# A minibinder against regulatory protein GemA

A lone phenylalanine stands out in this site on regulatory protein GemA. It is the only aromatic side chain in a patch of helices and loops rich in alanine, threonine and leucine. Our binder is a helical miniprotein of 65 residues. Every structure and binding outcome here is a computational prediction, and none comes from an assay.

Target sequence: MSRKKIDNYAAFYALLKKMPGADKEQLVETFTLGRTSSLREMNPGEYKAMIAAMQTAAGQGPEAKRKARSAALHQLQLVGVETSDWDAVNRYVSQRRIAGKVFATLSVQELQALTRKLRAIRQKREIDAQVQVMSKYKAVGSC

Starting binder: MTEKEFQAMLADLDRKAGRLNVNNFFVSIFEANKLVPPKFMKRFRKASRRLMRKAQKHEEAMAAQ

That phenylalanine, target F31, meets side chains from binder helices 2 and 3. On helix 2, F26 lies among target M19, L27, F31, A53 and A57. Nearby, binder N23 rests on target A53 and T56, V27 on T56 and A57, and F30 on M19 and A22. On helix 3, binder M52 covers target T30 and F31, R53 leans on L33, and R45 and R49 form salt bridges with target D23 and E29, respectively.

Each step mutates the parent, meaning the best binder so far, and is judged against it.

## Helix 2 and the alanine-rich patch

Step 1 combines N23→L with Q56→A, and predicted binding is weaker. In the parent, N23 sits against target A53 and T56, while Q56 on helix 3 only grazes target L33. Both mutations replace a polar amide with hydrocarbon, and the variant cannot be placed reliably on the target. Position 23 is the likelier cause because it is more involved in the interface, but the pair does not separate the effects.

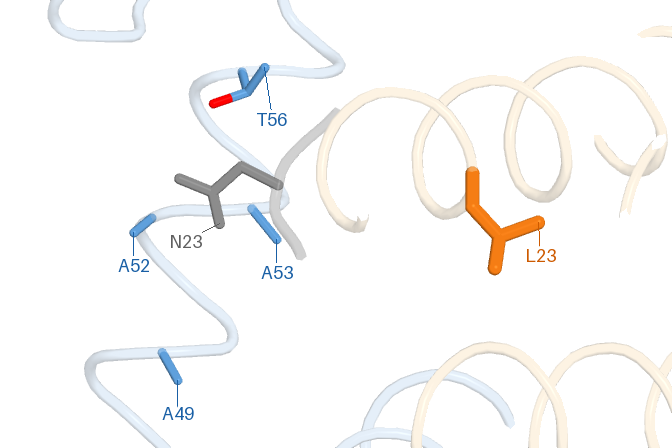
Binder N23→L, laid onto the parent's pose, with the old side chain in gray, the new one in orange and target A49, A52, A53 and T56 in blue. These views use one predicted model apiece and draw its polar contacts as dashes; a bond that most other predictions lack is treated as absent in the text.

Step 2 makes F26→R and R49→H, a pair predicted to be deleterious. Arginine brings a charge to the position facing target M19, L27 and F31, where burial would be costly. Histidine is shorter than arginine and mostly uncharged, so it is unlikely to keep the salt bridge to target E29. Either could explain why no dependable bound arrangement emerges.

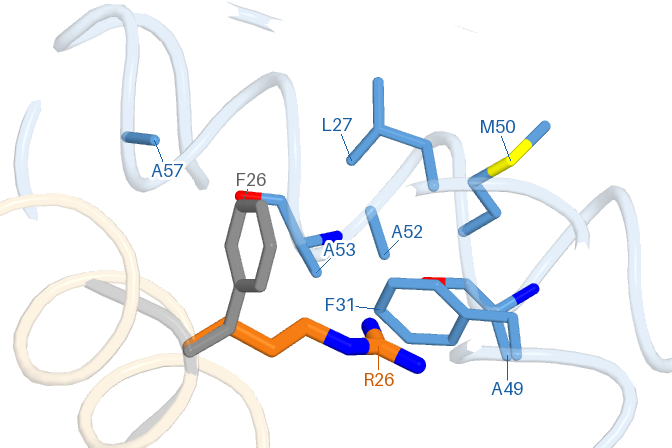
Binder F26→R, laid onto the parent's pose, among target residues including L27, F31, A53 and A57.

Step 3 is V27→M alone, and computed binding goes down. The compact valine on helix 2 fits against target T56 and A57, whereas the methionine variant has no well-defined placement. A flexible chain may be costly to order on this surface, though there are no new contacts to confirm that.

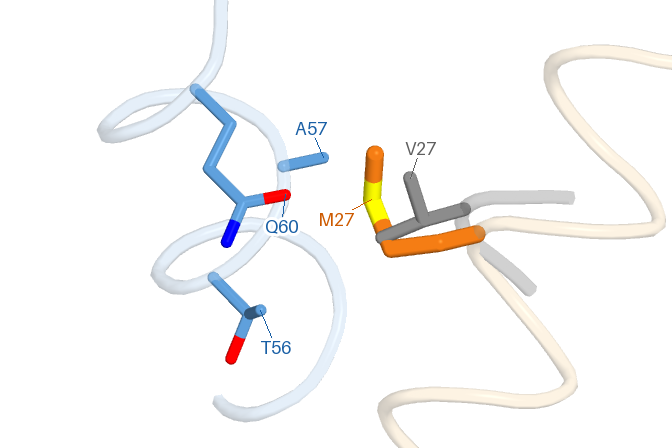
Binder V27→M beside target T56, A57 and Q60.

## Helix 1 and the hydrophobic center

Step 4, K16→A in helix 1, gives a predicted loss. The lysine has no lasting contact with the target, yet without it the model is unsure where the binder sits. The contacts do not explain this result.

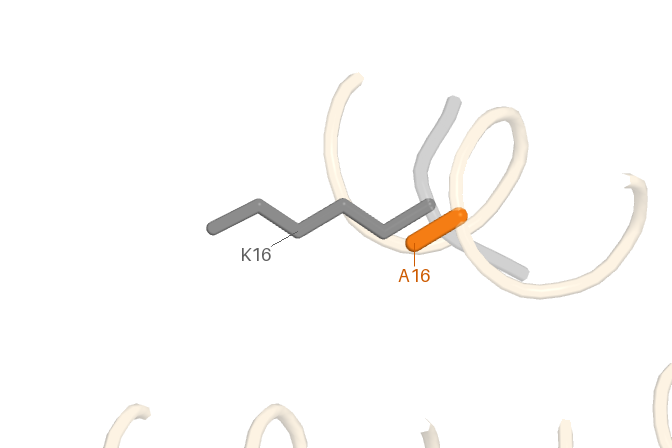
Binder K16→A, with no target residue near enough to be drawn.

Step 5 pairs F26→Y with R49→V and is predicted to be neutral, so the parent stays. The binder shifts on the target. Y26 keeps target L27, F31 and A53, trades M19 and A57 for T30 and M50, and forms a hydrogen bond to the L27 backbone. V49 gives up the salt bridge but lies against target E29, L33 and G34.

Elsewhere, binder F30 moves from target A22 to L27, binder N33 reaches target A22 and hydrogen-bonds to the D23 backbone, and binder R45 loses its salt bridge to D23. Gains and losses appear to cancel, showing that a similar outcome can hide a rearranged interface.

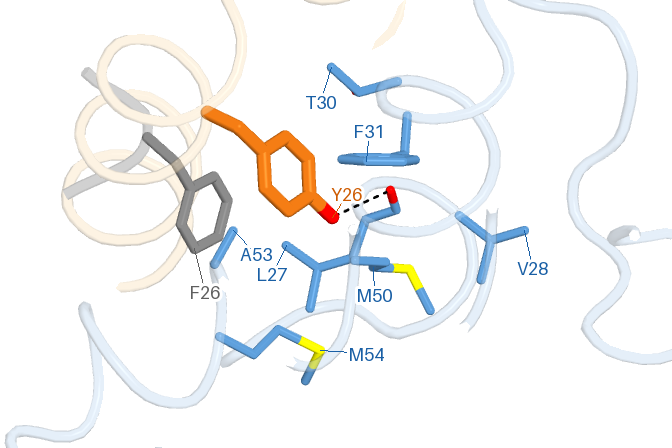
Binder F26→Y among target residues including L27, T30, F31, M50 and A53.

Step 6 introduces M52→H on helix 3, and predicted binding is weaker. Methionine drapes over target T30 and F31, while the histidine variant finds no convincing fit. A rigid, polar ring is probably a poor substitute for a pliable, nonpolar chain next to the target's phenylalanine.

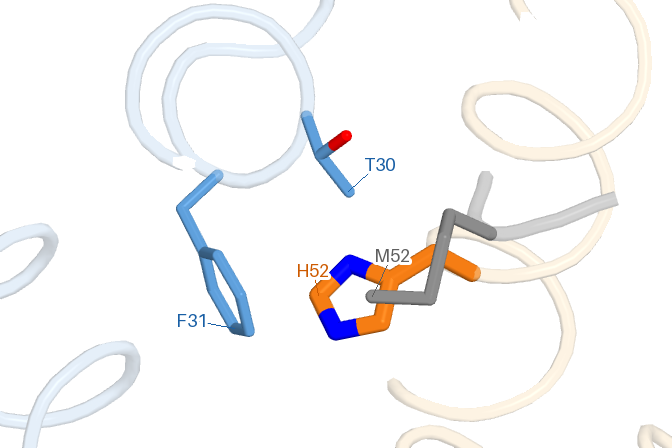
Binder M52→H beside target T30 and F31.

With F26→I and F30→M in step 7, computed binding goes down. The parent's rings both touch target M19, with F26 extending to F31 and F30 to A22. The replacements remain hydrophobic, but the bound geometry becomes uncertain. This suggests that side-chain shape matters at one or both positions.

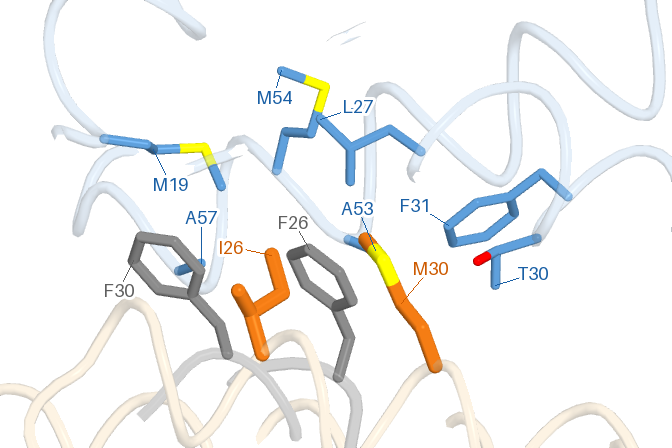
Binder F26→I and F30→M with target residues including M19, L27, F31, A53 and A57.

Step 8, F26→L by itself, is predicted to be deleterious. Phenylalanine spans the surface from target M19 and L27 to A53 and A57, and with leucine the complex is no longer modelled reliably. Here the loss belongs to position 26 alone. A reasonable inference is that this hollow needs a broad, flat ring, which also fits the tolerance of tyrosine in step 5.

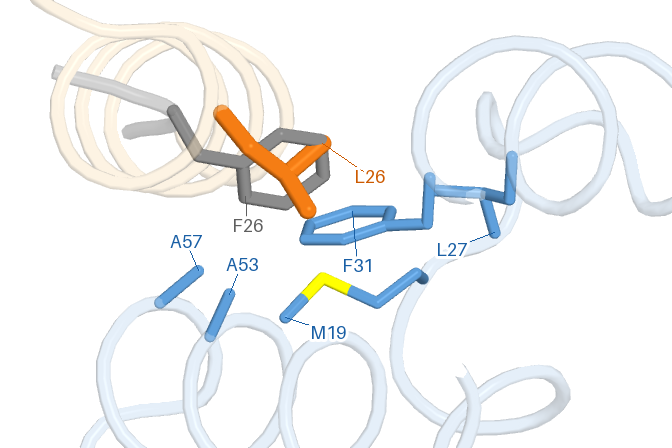
Binder F26→L surrounded by target M19, L27, F31, A53 and A57.

## Helix 3 and the edges of the site

Step 9 joins M52→L to Q56→S, and the result is a predicted loss. In the parent, M52 contacts target T30 and F31, and Q56 just brushes L33. The variant's contacts cannot be assigned with confidence. Branched leucine may lack methionine's reach, but both variants that shorten Q56 fare worse, so that position may contribute too.

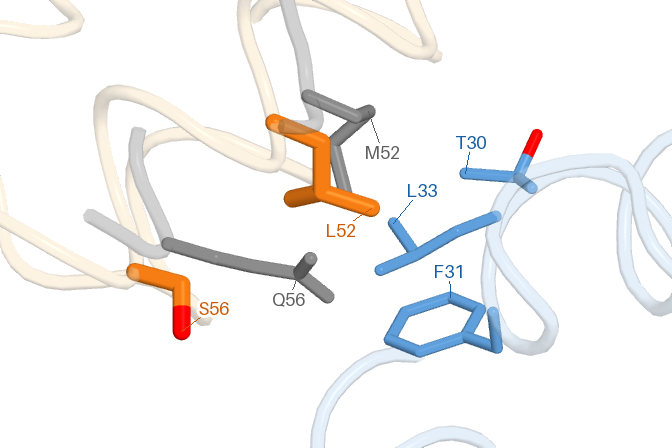
Binder M52→L and Q56→S near target T30, F31 and L33.

Step 10 combines V27→F with R49→I, and predicted binding is stronger. On helix 2, F27 keeps target A57 and exchanges T56 for Q60. On helix 3, I49 loses the salt bridge but stays against target E29 and adds the loop residues L33 and G34. Binder N23 also gains a hydrogen bond to the backbone of target A53, and binder M52 extends to target L33.

An exposed salt bridge competes with water, so nonpolar packing can plausibly replace it, although this step cannot credit either mutation alone. Both are carried forward in the new parent.

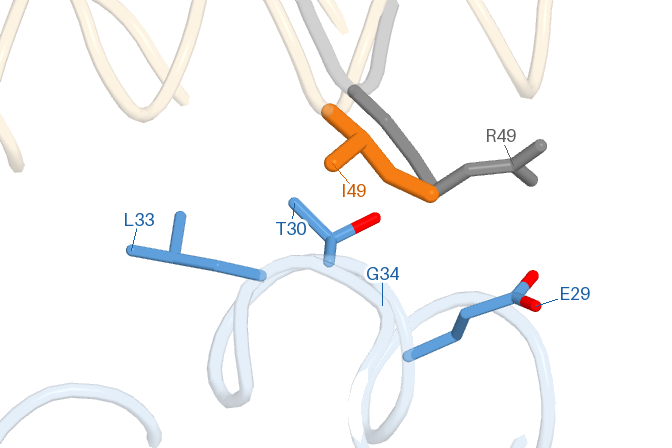
Binder R49→I beside target E29, T30, L33 and G34.

## The target loop from M19 to A22

Step 11 makes F30→W and M52→V, and computed binding goes down. The larger W30 keeps target M19 and A22 and adds P20 and G21. The shorter V52 holds only target T30, letting go of F31 and L33, and binder Q56 also leaves L33. The hydrophobic contact lost along helix 3 is a plausible cause, though the effect of tryptophan alone is unknown.

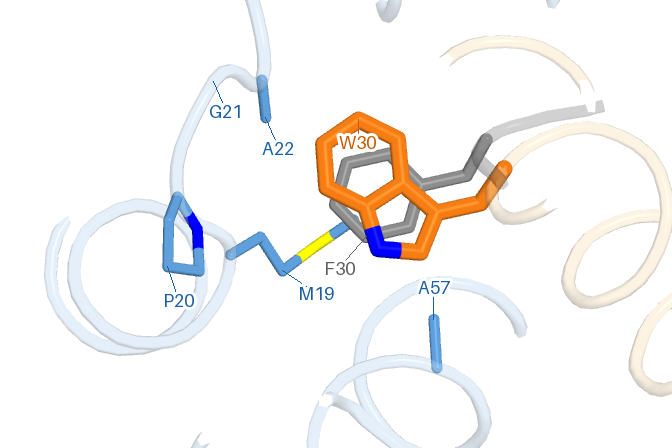
Binder F30→W with target M19, P20, G21, A22 and A57.

Step 12, F30→Y, gives a large predicted gain. The ring still lies against target M19 and A22, and the residue now also touches P20 and hydrogen-bonds to its backbone. Binder Q56 loses contact with target L33, but any cost is outweighed.

Tyrosine differs from phenylalanine only by a hydroxyl, and proline's backbone carbonyl can accept a hydrogen bond from such a group. The likely lesson is that a well-placed polar group can add an interaction while preserving existing packing. Y30 joins F27 and I49 in the parent.

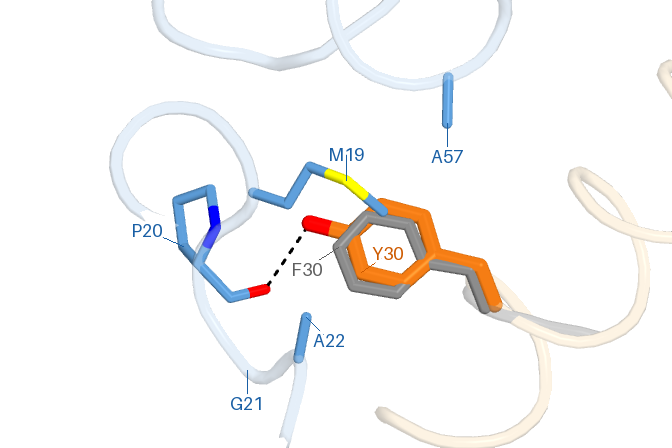
Binder F30→Y with target M19, P20, G21, A22 and A57.

## Across helices 2 and 3

Step 13 pairs N23→F with M52→N, and predicted binding is far weaker. In this parent, N23 nestles against target A52, A53 and T56 and hydrogen-bonds to the A53 backbone, while M52 covers target T30, F31 and L33. No trustworthy pose remains. Phenylalanine is bulky and its side chain cannot make that hydrogen bond, and asparagine is short and polar for a largely nonpolar patch, so both may be mismatched.

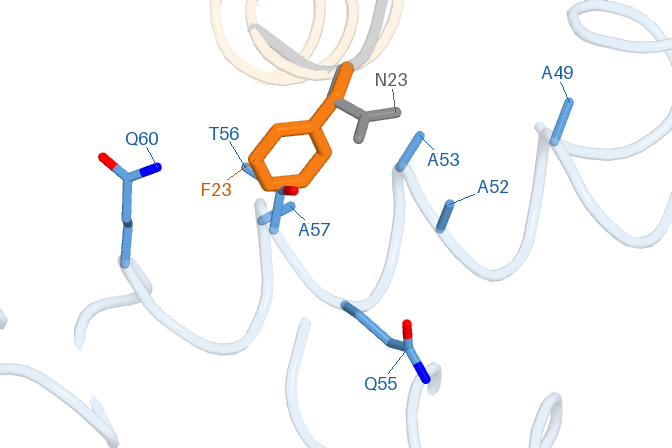
Binder N23→F, laid onto the parent's pose, near target residues including A52, A53, T56 and A57.

Step 14, F27→V, restores the starting residue and is predicted to be neutral. Valine contacts target T56 and A57 where phenylalanine contacts A57 and Q60, and the two seem to serve about equally. This points toward R49→I as the more useful half of step 10, with the caution that Y30 is now present. The parent keeps F27.

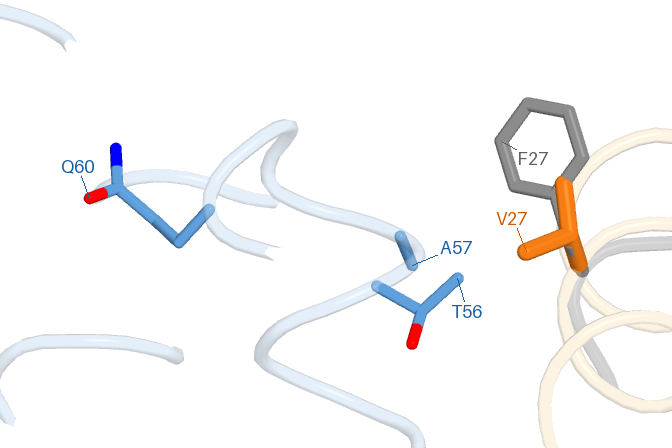
Binder F27→V beside target T56, A57 and Q60.

In step 15, N21→S and I29→L leave computed binding essentially unchanged. Position 21, in a binder loop, has no persistent target contact with either side chain. Position 29 on helix 2 goes from no steady contact to a faint touch on target T30. Both appear peripheral, and neither mutation is kept.

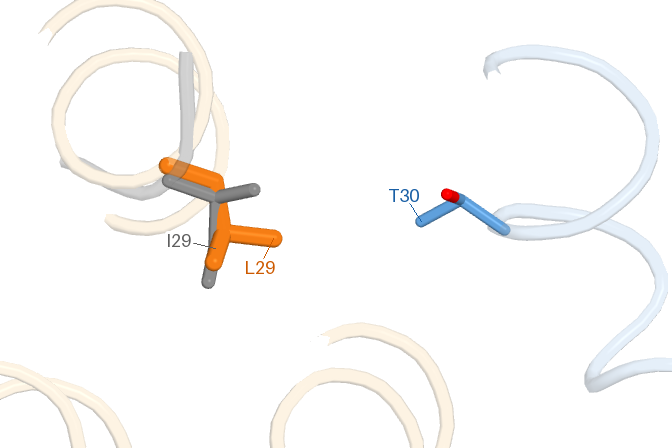
Binder I29→L near target T30.

Step 16 makes N23→A and R45→K, which together are predicted to be deleterious. Binder A23 retains contact with target A53 but loses A52, T56 and the backbone hydrogen bond. In this parent, R45 lies along target Q26, hydrogen-bonds to its backbone and to T30, and forms a salt bridge with E29. Lysine keeps only the packing against Q26, suggesting that charge alone does not replace arginine's branched array of hydrogen-bond donors. Binder Q56 regains target L33 without making up the difference, and either mutation could account for the loss.

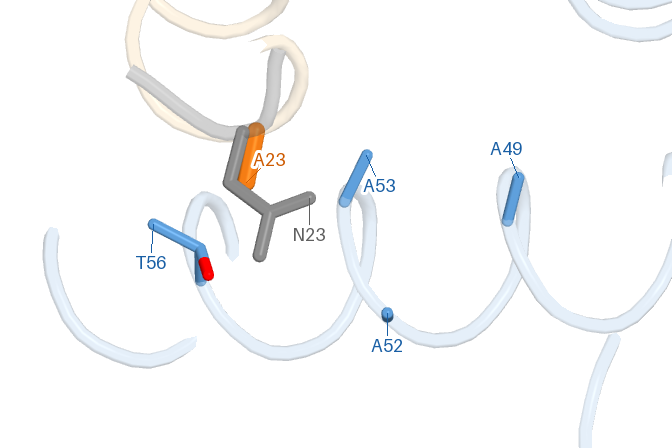
Binder N23→A beside target A49, A52, A53 and T56.

Step 17 combines N23→I with Y30→I, and computed binding goes down sharply. The parent's side chains hydrogen-bond to the target backbone, N23 at A53 and Y30 at P20. An isoleucine side chain can do neither, and at position 30 it also removes the ring from target M19 and A22. The variant has no reliable placement, plausibly because both anchors are gone, though their shares cannot be separated.

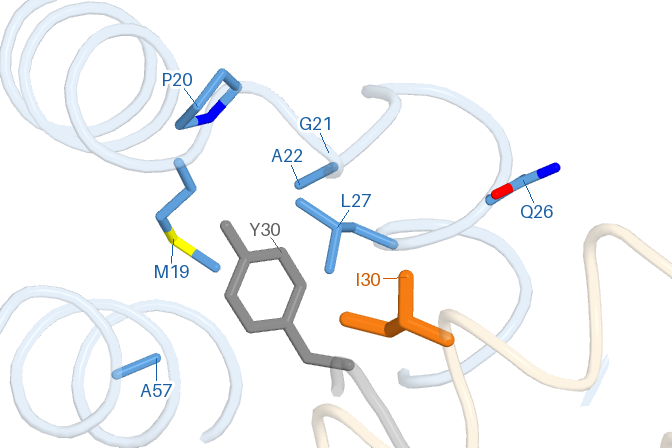
Binder Y30→I with target residues including M19, P20, G21 and A22.

## The whole interface

The best design overall is the one from step 12, carrying V27→F, F30→Y and R49→I. Its predicted binding is far stronger than that of the start, and its interface is modelled with confidence.

Final binder: MTEKEFQAMLADLDRKAGRLNVNNFFFSIYEANKLVPPKFMKRFRKASIRLMRKAQKHEEAMAAQ

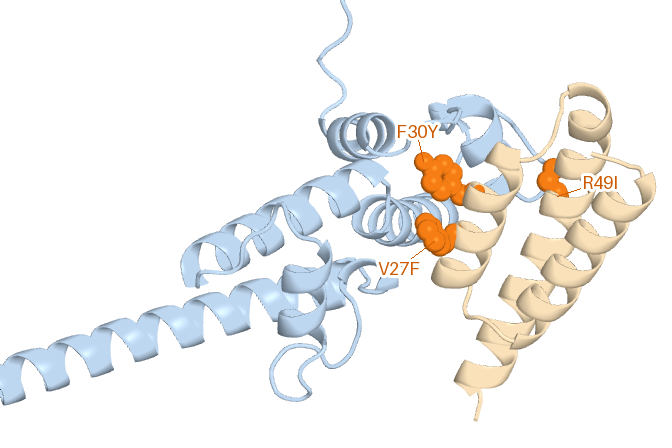
The final complex, with the target in pale blue, the binder in pale orange and the side chains that differ from the start as orange spheres.

On binder helix 2, the predictions favor an aromatic ring at position 26, set among target M19, L27, F31 and A53. They most clearly favor tyrosine at 30, where it covers the target loop and hydrogen-bonds to the P20 backbone. Asparagine appears to suit position 23, bonding to the backbone of target A53, although every replacement there comes with a second mutation. Position 27 accepts phenylalanine or valine.

On binder helix 3, the predictions favor a long, flexible, nonpolar methionine at 52 across target T30, F31 and L33. With less direct evidence, they favor isoleucine at 49 against target E29, L33 and G34, and arginine at 45 for its polar links to target Q26, E29 and T30. Binder R53 also meets target L33 but is never varied.

Binder mutations to avoid on their own are leucine at 26, methionine at 27, histidine at 52 and, for reasons the contacts leave open, alanine at 16. The paired mutations also caution against a charge at 26, an aliphatic residue at 30, a nonpolar one at 23 and a shorter one at 52. In these predictions, GemA favors well-fitted hydrophobic side chains around its F31, flanked by polar groups that reach its backbone.